# Antibody Replacements at the Surface of Elongation Factor 1-beta

The target was archaeal elongation factor 1-beta: MGKALVVFKVFSDPKNLDKVEEGLKNITIEDIKFQDIKREPIGFGIEVIRVGYIVPDKTDGLMPALEKAVEEVEGVNNVEMDGVNLIS

The starting antibody Fv, numbered sequentially along each chain, was: VH: QVQLQQSGAELVKPGASVKLSCKASGYNFNSKYMYWVKQRPGQGLEWIGEIRTRNGNTNFNEKFKSKATLTVDKSSSTAYMQLSSLTSEDSAVYYCTRGFTFKYWGQGTLVTVSA VL: DIQMTQSPASLSVSVGETVTITCRASENIVYTIAWYQQKQGKSPQLLVYAKSNLADGVPSRFSGSGSGTQYSLKINSLQSEDFGSYYCQHQYGSIYTFGGGTKLEIK

Predicted complex (target, then binder):
């Protein structure tokens, strides 16, 4: 029974960054736990949000559900999966 | 403000097809999903399916997989549902809705299938 | 293929009473549970998401709870604006399933 750290890069308009961070922290899917969130500058005064979640690695449908939930947060314009790292 | 404006009521014959529209405003339509729900008169809600606007990918309730076709027009921020081979069982109000938790709903489109 | 069995199908109650509506999932595979209110002639409105979180603007007399296969919506001190139909909804992966609904009528 393994767990993974799943990290997304989340893109939004600068005026929405606070709202997007709140929405990402409030995603509630059973067995998924919010881990950490940071803003990263990517040049030209633009920031992206990196957000991580702890996810059980052998549950069908859970990863698609999480990716959809992240994409559906208000103010999110685009989502890229940045990595998946096994942690147990 | 998120708004979903649906097309007007339809009166159609059995065996025909109908295409319903849902025009979205107040959010980035191209980066979200659209969901469709059926409600027969005096009855409960049924999820029909969803479309991911960015790439057009769909998932359906198996019951509706051969009945409904979902498409989007990104340039007009409009989602469409076509219902084919209509029968009296298809007489219902059809809603579009969006958000992971179905937070925003259109006003519904009444489809009446009558011989 | 998960079924949601909602009960009761209808209920006649007075203002001020406490009401509990239940949903039972046919399997213990549930990612999230939501509850919706629908007043006659209107679109559904989200009341509760993720089992127990109240949607914006929903009065605190509403509460959701449950685990495993059993979930409940409770309305304390019923108000006249609470009459209408209530639906639970289950999500698993990309599949959404509604309960059959509960019609709440004034006695």
């Amino acid at each position: 029974m393994g767990k993974a750290l799943v990290v997304f890069k989340v893109f939004s308009d600068p005026k929405n960054l606070d709202k997007v961070e709140e929405g990402l922290k409030n995603i509630t899917i059973e067995d998924i736990k919010f881990q950490d969130i940071k803003r990263e500058p990517i040049g030209f005064g633009i920031e992206v949000i990196r957000v991580g979640y702890i996810v059980p690695d052998k549950t069908d449908g859970l990863m698609p559900a999480l990716e959809k939930a992240v994409e559906e947060v208000e103010g999110v314009n685009n989502v890229e999966m940045d990595g998946v790292n096994l942690i147990s | 403000q998120v708004q979903l404006q649906q097309s007007g009521a339809e009166l159609v014959k059995p065996g025909a097809s109908v295409k319903l529209s849902c025009k979205a405003s107040g959010y980035n339509f191209n980066s979200k999903y659209m969901y469709w729900v059926k409600q027969r008169p005096g009855q409960g809600l049924e999820w029909i399916g969803e479309i991911r606007t960015r790439n057009g990918n769909t998932n359906f309730n198996e019951k509706f997989k051969s009945k409904a076709t979902l498409t989007v027009d990104k340039s007009s921020s409009t989602a469409y549902m076509q219902l084919s081979s209509l029968t009296s069982e298809d007489s219902a109000v059809y809603y579009c809705t969006r958000g992971f938790t179905f937070k925003y709903w259109g006003q519904g489109t009444l489809v009446t299938v009558s011989a | 293929d998960i079924q949601m069995t909602q009960s009761p199908a209808s209920l006649s109650v007075s203002v001020g009473e406490t009401v509990t509506i239940t949903c039972r999932a046919s399997e213990n595979i549930v990612y999230t549970i939501a509850w919706y209110q629908q007043k006659q002639g209107k679109s559904p409105q989200l009341l509760v998401y993720a089992k127990s979180n109240l949607a914006d603007g929903v009065p605190s007399r509403f509460s959701g709870s449950g685990s495993g296969t059993q979930y409940s919506l409770k309305i304390n001190s019923l108000q006249s604006e609470d009459f209408g139909s209530y639906y639970c909804q289950h999500q698993y992966g990309s599949i959404y399933t509604f309960g059959g609904g509960t019609k709440l009528e004034i006695k």

All structures and binding effects described here were predicted by computation, and none was measured.

## The CDR loops facing target K68 and E72

With VH F100Y/VL I95V, the binder was expected to bind less tightly than the starting design, which served as the reference. VH F100, in CDR-H3, had rested against target I29, K68, A69 and E72. The more polar tyrosine kept only the packing on A69, although its backbone hydrogen-bonded to E72, and VL Y31 lost contacts with target I29 and L62. Neither residue at VL 95 engaged the target consistently.

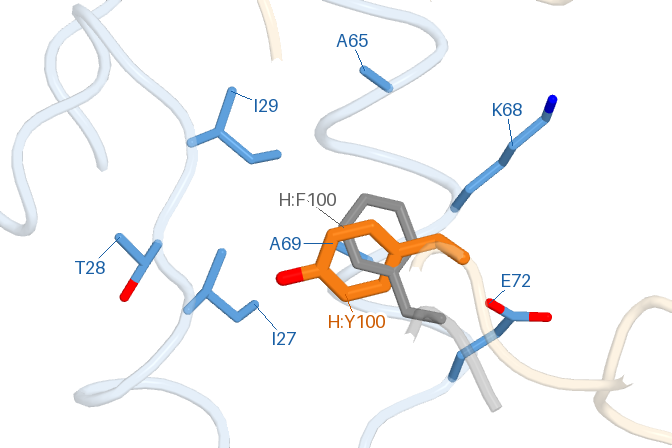
VH F100Y near target I29, K68, A69 and E72, with the old side chain gray, the new one orange and target residues blue. These views use one predicted model apiece and draw its polar contacts as dashes; the text follows the consensus of the predictions, so the two can differ.

Predicted binding with VH G99Q worsened. Like glycine, glutamine only grazed target E72, while neighbouring VH F100 lost its packing there and VH K32 exchanged a hydrogen bond to target V73 for packing on E71. The added side chain may have disturbed its neighbours.

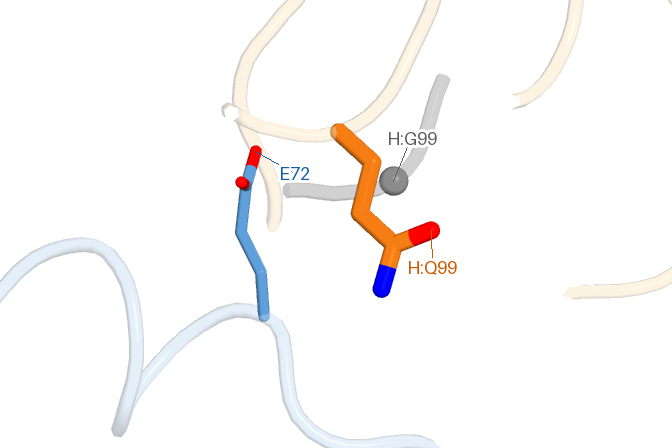
VH G99Q beside target E72.

If tested, VH Y33E/VL V30A should come out far behind the reference. VH Y33, in CDR-H1, had lain against target K68 and E72, whereas VL V30 was marginal to target E30. The mutant gave no reliable complex. Trading an aromatic ring for a negative charge near target E71 and E72 was a plausible, unisolated cause.

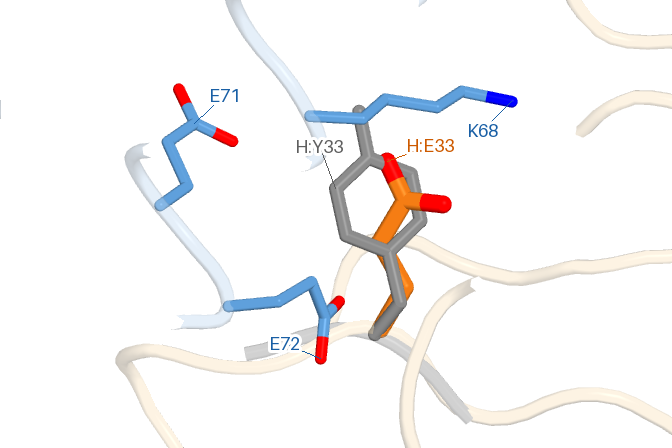
VH Y33E with target K68, E71 and E72.

With VH E50P/VL Y31N, the binder was expected to bind far less tightly. VH E50, in CDR-H2, had formed a salt bridge with target K68, and VL Y31, in CDR-L1, had covered target I29, G61, L62 and A65. The mutant could not be placed with confidence, and losing either the charge or the ring might have been responsible.

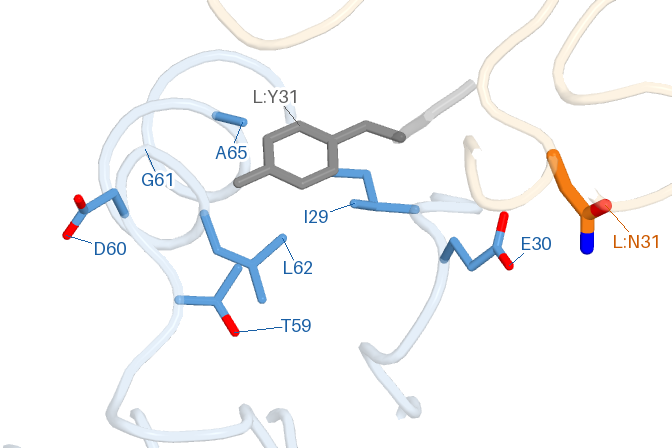
VL Y31N laid onto the reference pose, near target I29, G61, L62 and A65.

Modelled binding with VH Y33V/VL V30A worsened sharply, and the bound arrangement was again uncertain. Since valine is uncharged, repulsion could not explain both failures at VH 33. Loss of the ring against target K68 and E72 fitted both, though the shared VL V30A could not be excluded.

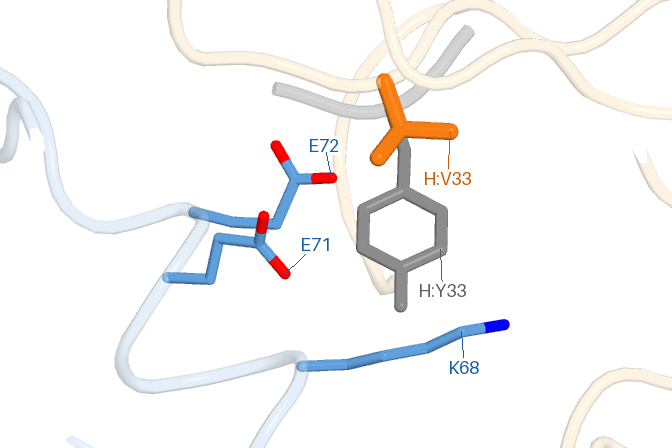
VH Y33V with target K68, E71 and E72.

VH F100W/VL Y31M was predicted to come out about level with the reference. Tryptophan retained packing on target I29, A69 and E72 but not K68, to which VL Y96 now hydrogen-bonded. Methionine kept target I29, G61 and L62 but lacked tyrosine's side-chain hydrogen bonds. Large hydrophobic groups seemed adequate at both sites, but neither replacement was carried forward.

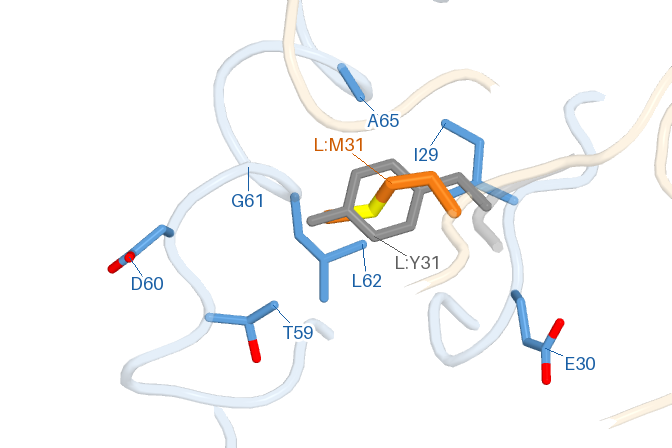
VL Y31M among target I29, E30, G61 and L62.

## The target T28–E30 loop and the adjacent helix

With VL N53K, the binder was expected to bind more tightly, and this mutant became the reference. The CDR-L2 asparagine had scarcely reached target T28, whereas lysine hydrogen-bonded to T28 and to the backbone of target N26. Its longer side chain probably brought a donor within range.

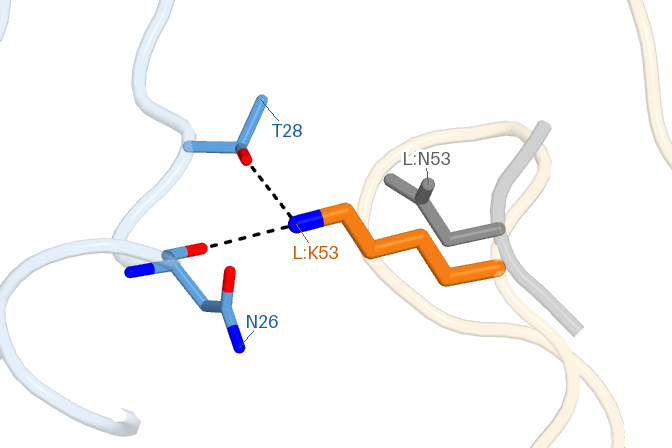
VL N53K beside target N26 and T28.

Computed binding with VH K32G/VH F100Y improved, and both replacements were carried forward. VH K32 had hydrogen-bonded to the backbone of target E71, V73 and V76. Glycine bonded to E71 through its own backbone, while VH N28 and VH S31 shifted from target N77 to the backbone of V76 and E71, suggesting that CDR-H1 had resettled. VH Y100 this time retained target I29, K68 and A69 and bonded to the T28 backbone. Neither replacement could be credited alone.

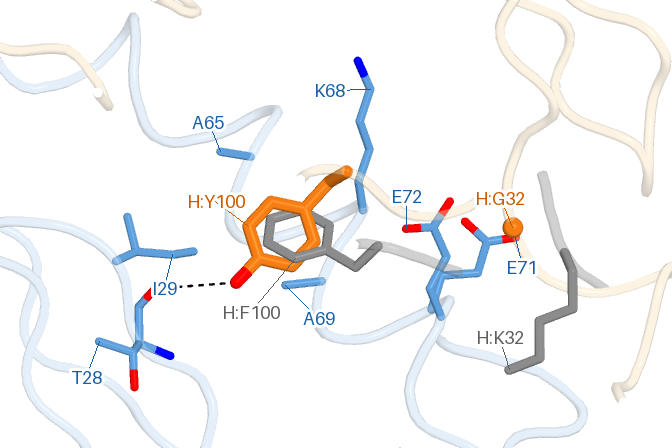
VH K32G and VH F100Y with target T28, I29, K68, E71 and E72.

In a test, VH N28L/VL A50K should fall far behind the reference. Leucine gave up the hydrogen bond to target V76 for packing on G75 and N77. Lysine kept alanine's contact with target T28 but not E30, which lost hydrogen bonds to VL T32, VL I33 and VL K51. A new salt bridge from VL K51 to E30 apparently did not compensate.

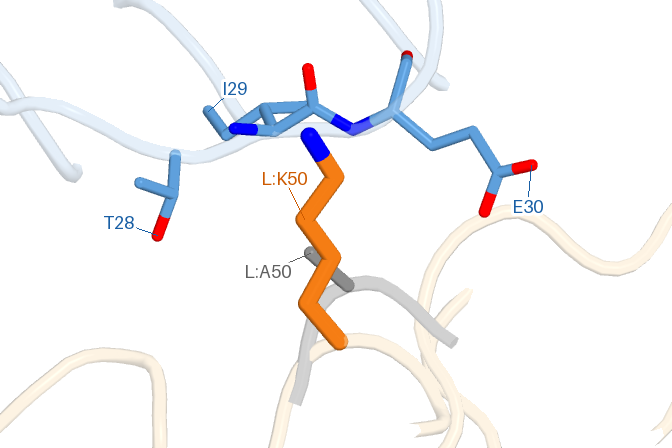
VL A50K against target T28, I29 and E30.

With VL T32V/VL S94W, the binder was expected to bind about as tightly, and the reference stood. Lacking a hydroxyl, valine lost threonine's hydrogen bond to target E30. In CDR-L3, tryptophan lay against target P64 and K68, which serine had only brushed. The separate effects could not be resolved from this mutant.

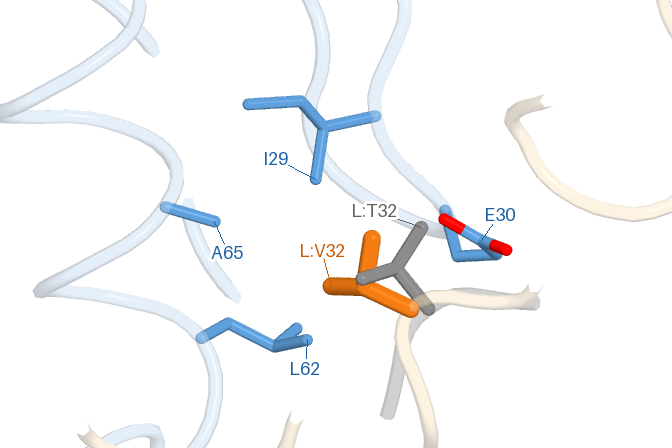
VL T32V near target I29, E30, L62 and A65.

## Along the helix from target G61 to E72

Predicted binding with VH G32D/VH Y35F worsened greatly, and no dependable structure emerged. Aspartate put a negative charge where glycine had bonded to target E71, and phenylalanine removed the hydroxyl that had bonded to target E72. Either change could have spoiled the fit to this acidic pair.

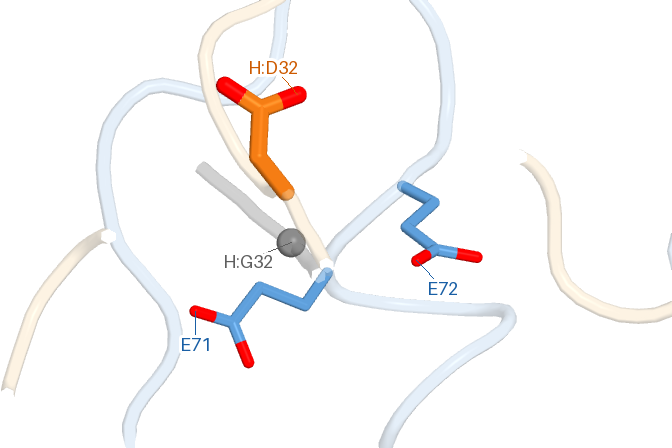
VH G32D laid onto the reference pose beside target E71 and E72.

VL S94W alone was predicted to come out behind the reference. Tryptophan again covered target P64 and K68, but the hydrogen bond from VL T32 to target E30 gave way to simple packing. Added contact area was apparently insufficient, and the comparison suggested that VL T32V had earlier offset a cost of the tryptophan.

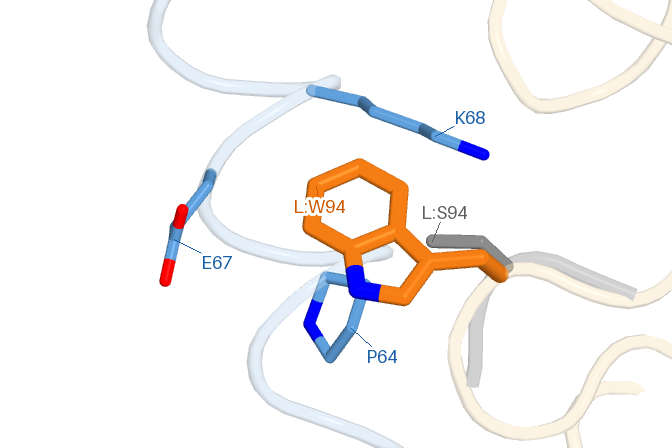
VL S94W with target P64, E67 and K68.

With VH E50L, the binder was expected to bind far less tightly. Leucine could not maintain the salt bridge to target K68, and the model settled on no trustworthy binding mode. This single replacement, consistent with the earlier proline mutant, implied that the carboxylate was important.

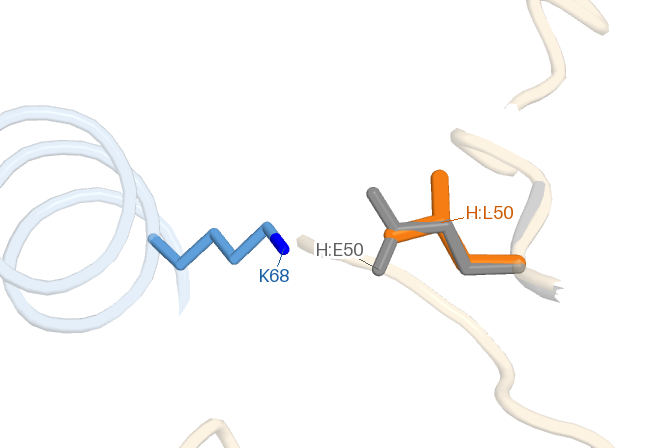
VH E50L superimposed on the reference pose beside target K68.

Modelled binding with VH G32L worsened markedly. Leucine packed against target E72, but the backbone bond to E71 disappeared, as did the hydrogen bonds from VH N28 and VH S31 and the packing of VH R98. The close approach of CDR-H1 probably depended on glycine; the original lysine, though large, had supplied hydrogen bonds that leucine could not.

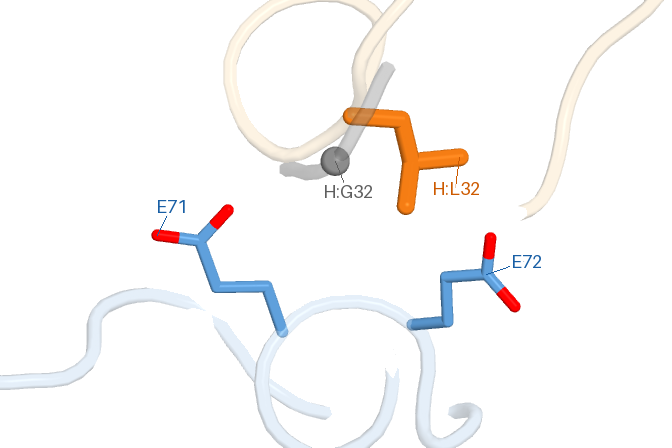
VH G32L beside target E71 and E72.

If tested, VL Y92S should trail the reference. The CDR-L3 tyrosine had rested on target G61, where the absence of a side chain exposes the backbone to a flat ring, and serine hardly reached it. The light-chain hydrogen bonds to target E30 also gave way to a VL K51 salt bridge, and new VL Y31 contacts seemed not to repay these losses.

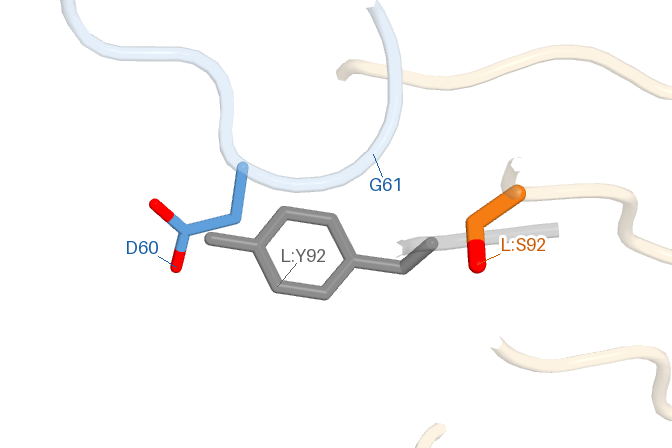
VL Y92S near target D60 and G61.

## The target N77–V79 strand and the neighbouring helix face

With VH R52N/VH R54H, the binder was expected to bind much less tightly. Both CDR-H2 arginines had formed salt bridges with target E71, and VH R54 had also engaged target N78. Asparagine offered E71 only a neutral hydrogen bond, histidine merely skimmed N77 and N78, and VH G32 lost its bond to E71. Reduced charge pairing was the likely cause, though the share of each replacement was unknown.

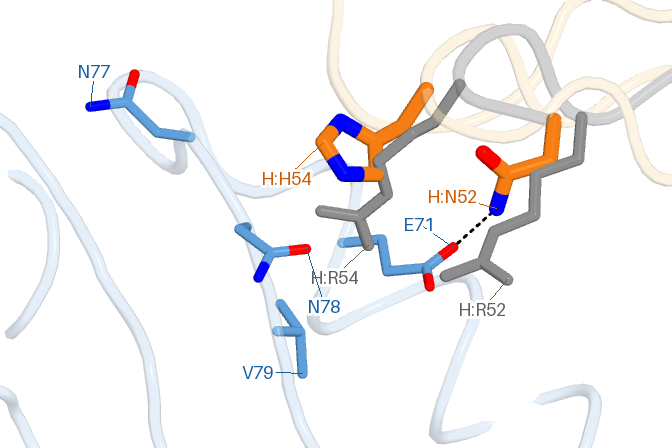
VH R52N and VH R54H with target E71, N77, N78 and V79.

Computed binding with VL S94V worsened. Valine made as little contact with target P64 and K68 as serine had, and VL T32 lost its hydrogen bond to target E30. The same loss had accompanied VL S94W alone, hinting that these two light-chain sites were coupled.

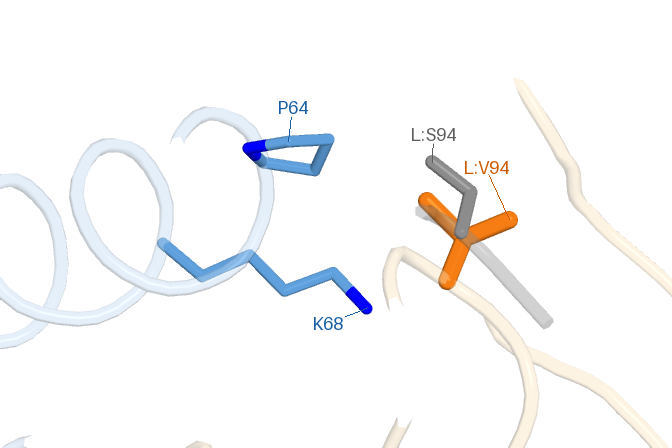
VL S94V near target P64 and K68.

VH Y33W/VL S94W was predicted to come out ahead of the reference, and both replacements were kept. VH W33 preserved tyrosine's packing on target K68 and its backbone bond to E72, VL W94 covered P64 and K68, and VH Y100 gained contact with target A65. Because VL S94W alone had been unfavourable, the gain appeared to require VH Y33W, by itself or in cooperation. Two broad rings may have enclosed the aliphatic stem of K68 better, but the unchanged contacts at VH 33 did not establish this.

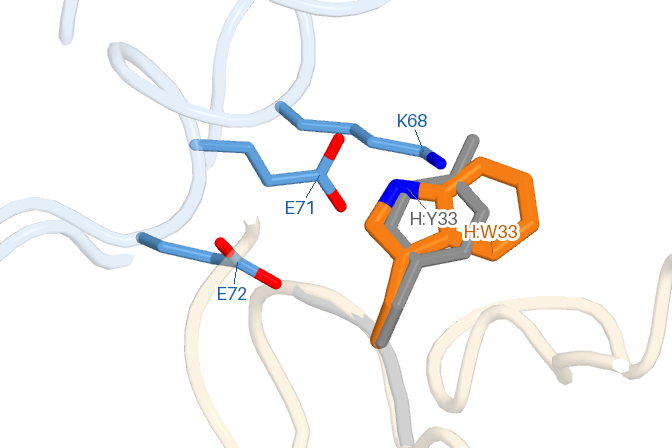
VH Y33W with target K68, E71 and E72.

## The interface as a whole

This last mutant was the best design and was predicted to bind far better than the start. It carried VH K32G/VH Y33W/VH F100Y and VL N53K/VL S94W.

Its sequence was: VH: QVQLQQSGAELVKPGASVKLSCKASGYNFNSGWMYWVKQRPGQGLEWIGEIRTRNGNTNFNEKFKSKATLTVDKSSSTAYMQLSSLTSEDSAVYYCTRGYTFKYWGQGTLVTVSA VL: DIQMTQSPASLSVSVGETVTITCRASENIVYTIAWYQQKQGKSPQLLVYAKSKLADGVPSRFSGSGSGTQYSLKINSLQSEDFGSYYCQHQYGWIYTFGGGTKLEIK

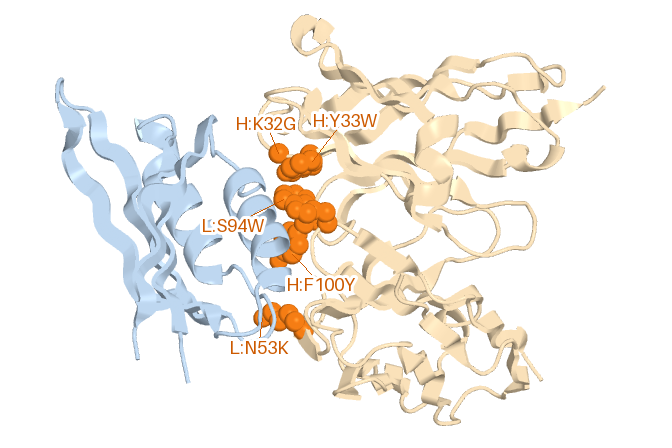
The final complex, with the target pale blue, the binder pale orange and side chains that differ from the start as orange spheres.

The predictions favoured a binder that matched the charges of the target helix and surrounded them with aromatic rings. Target K68 called for an acid at VH 50, and target E71 for the arginines at VH 52 and VH 54, while the hydroxyl of VH Y35 served target E72. Aromatic side chains suited VH 33 against K68, VH 100 between I29 and the helix, and VL 92 over G61. Tryptophan at VL 94 was part of an improvement only alongside VH W33.

Glycine was preferred at VH 32, in company with VH Y100, apparently because it let CDR-H1 approach target E71. At the target loop, the predictions favoured lysine at VL 53, although its hydrogen bonds were not evident in the final complex, and designs that kept the small VL A50 and the light-chain hydrogen bonds to target E30.

The changes to avoid, on these predictions, were removing the salt bridges to target K68 and E71, placing acids in CDR-H1 near target E71 and E72, shrinking the aromatic contacts, and adding hydrophobic bulk at the expense of hydrogen bonds. Several of these preferences rested on paired replacements and were less certain than those shown singly.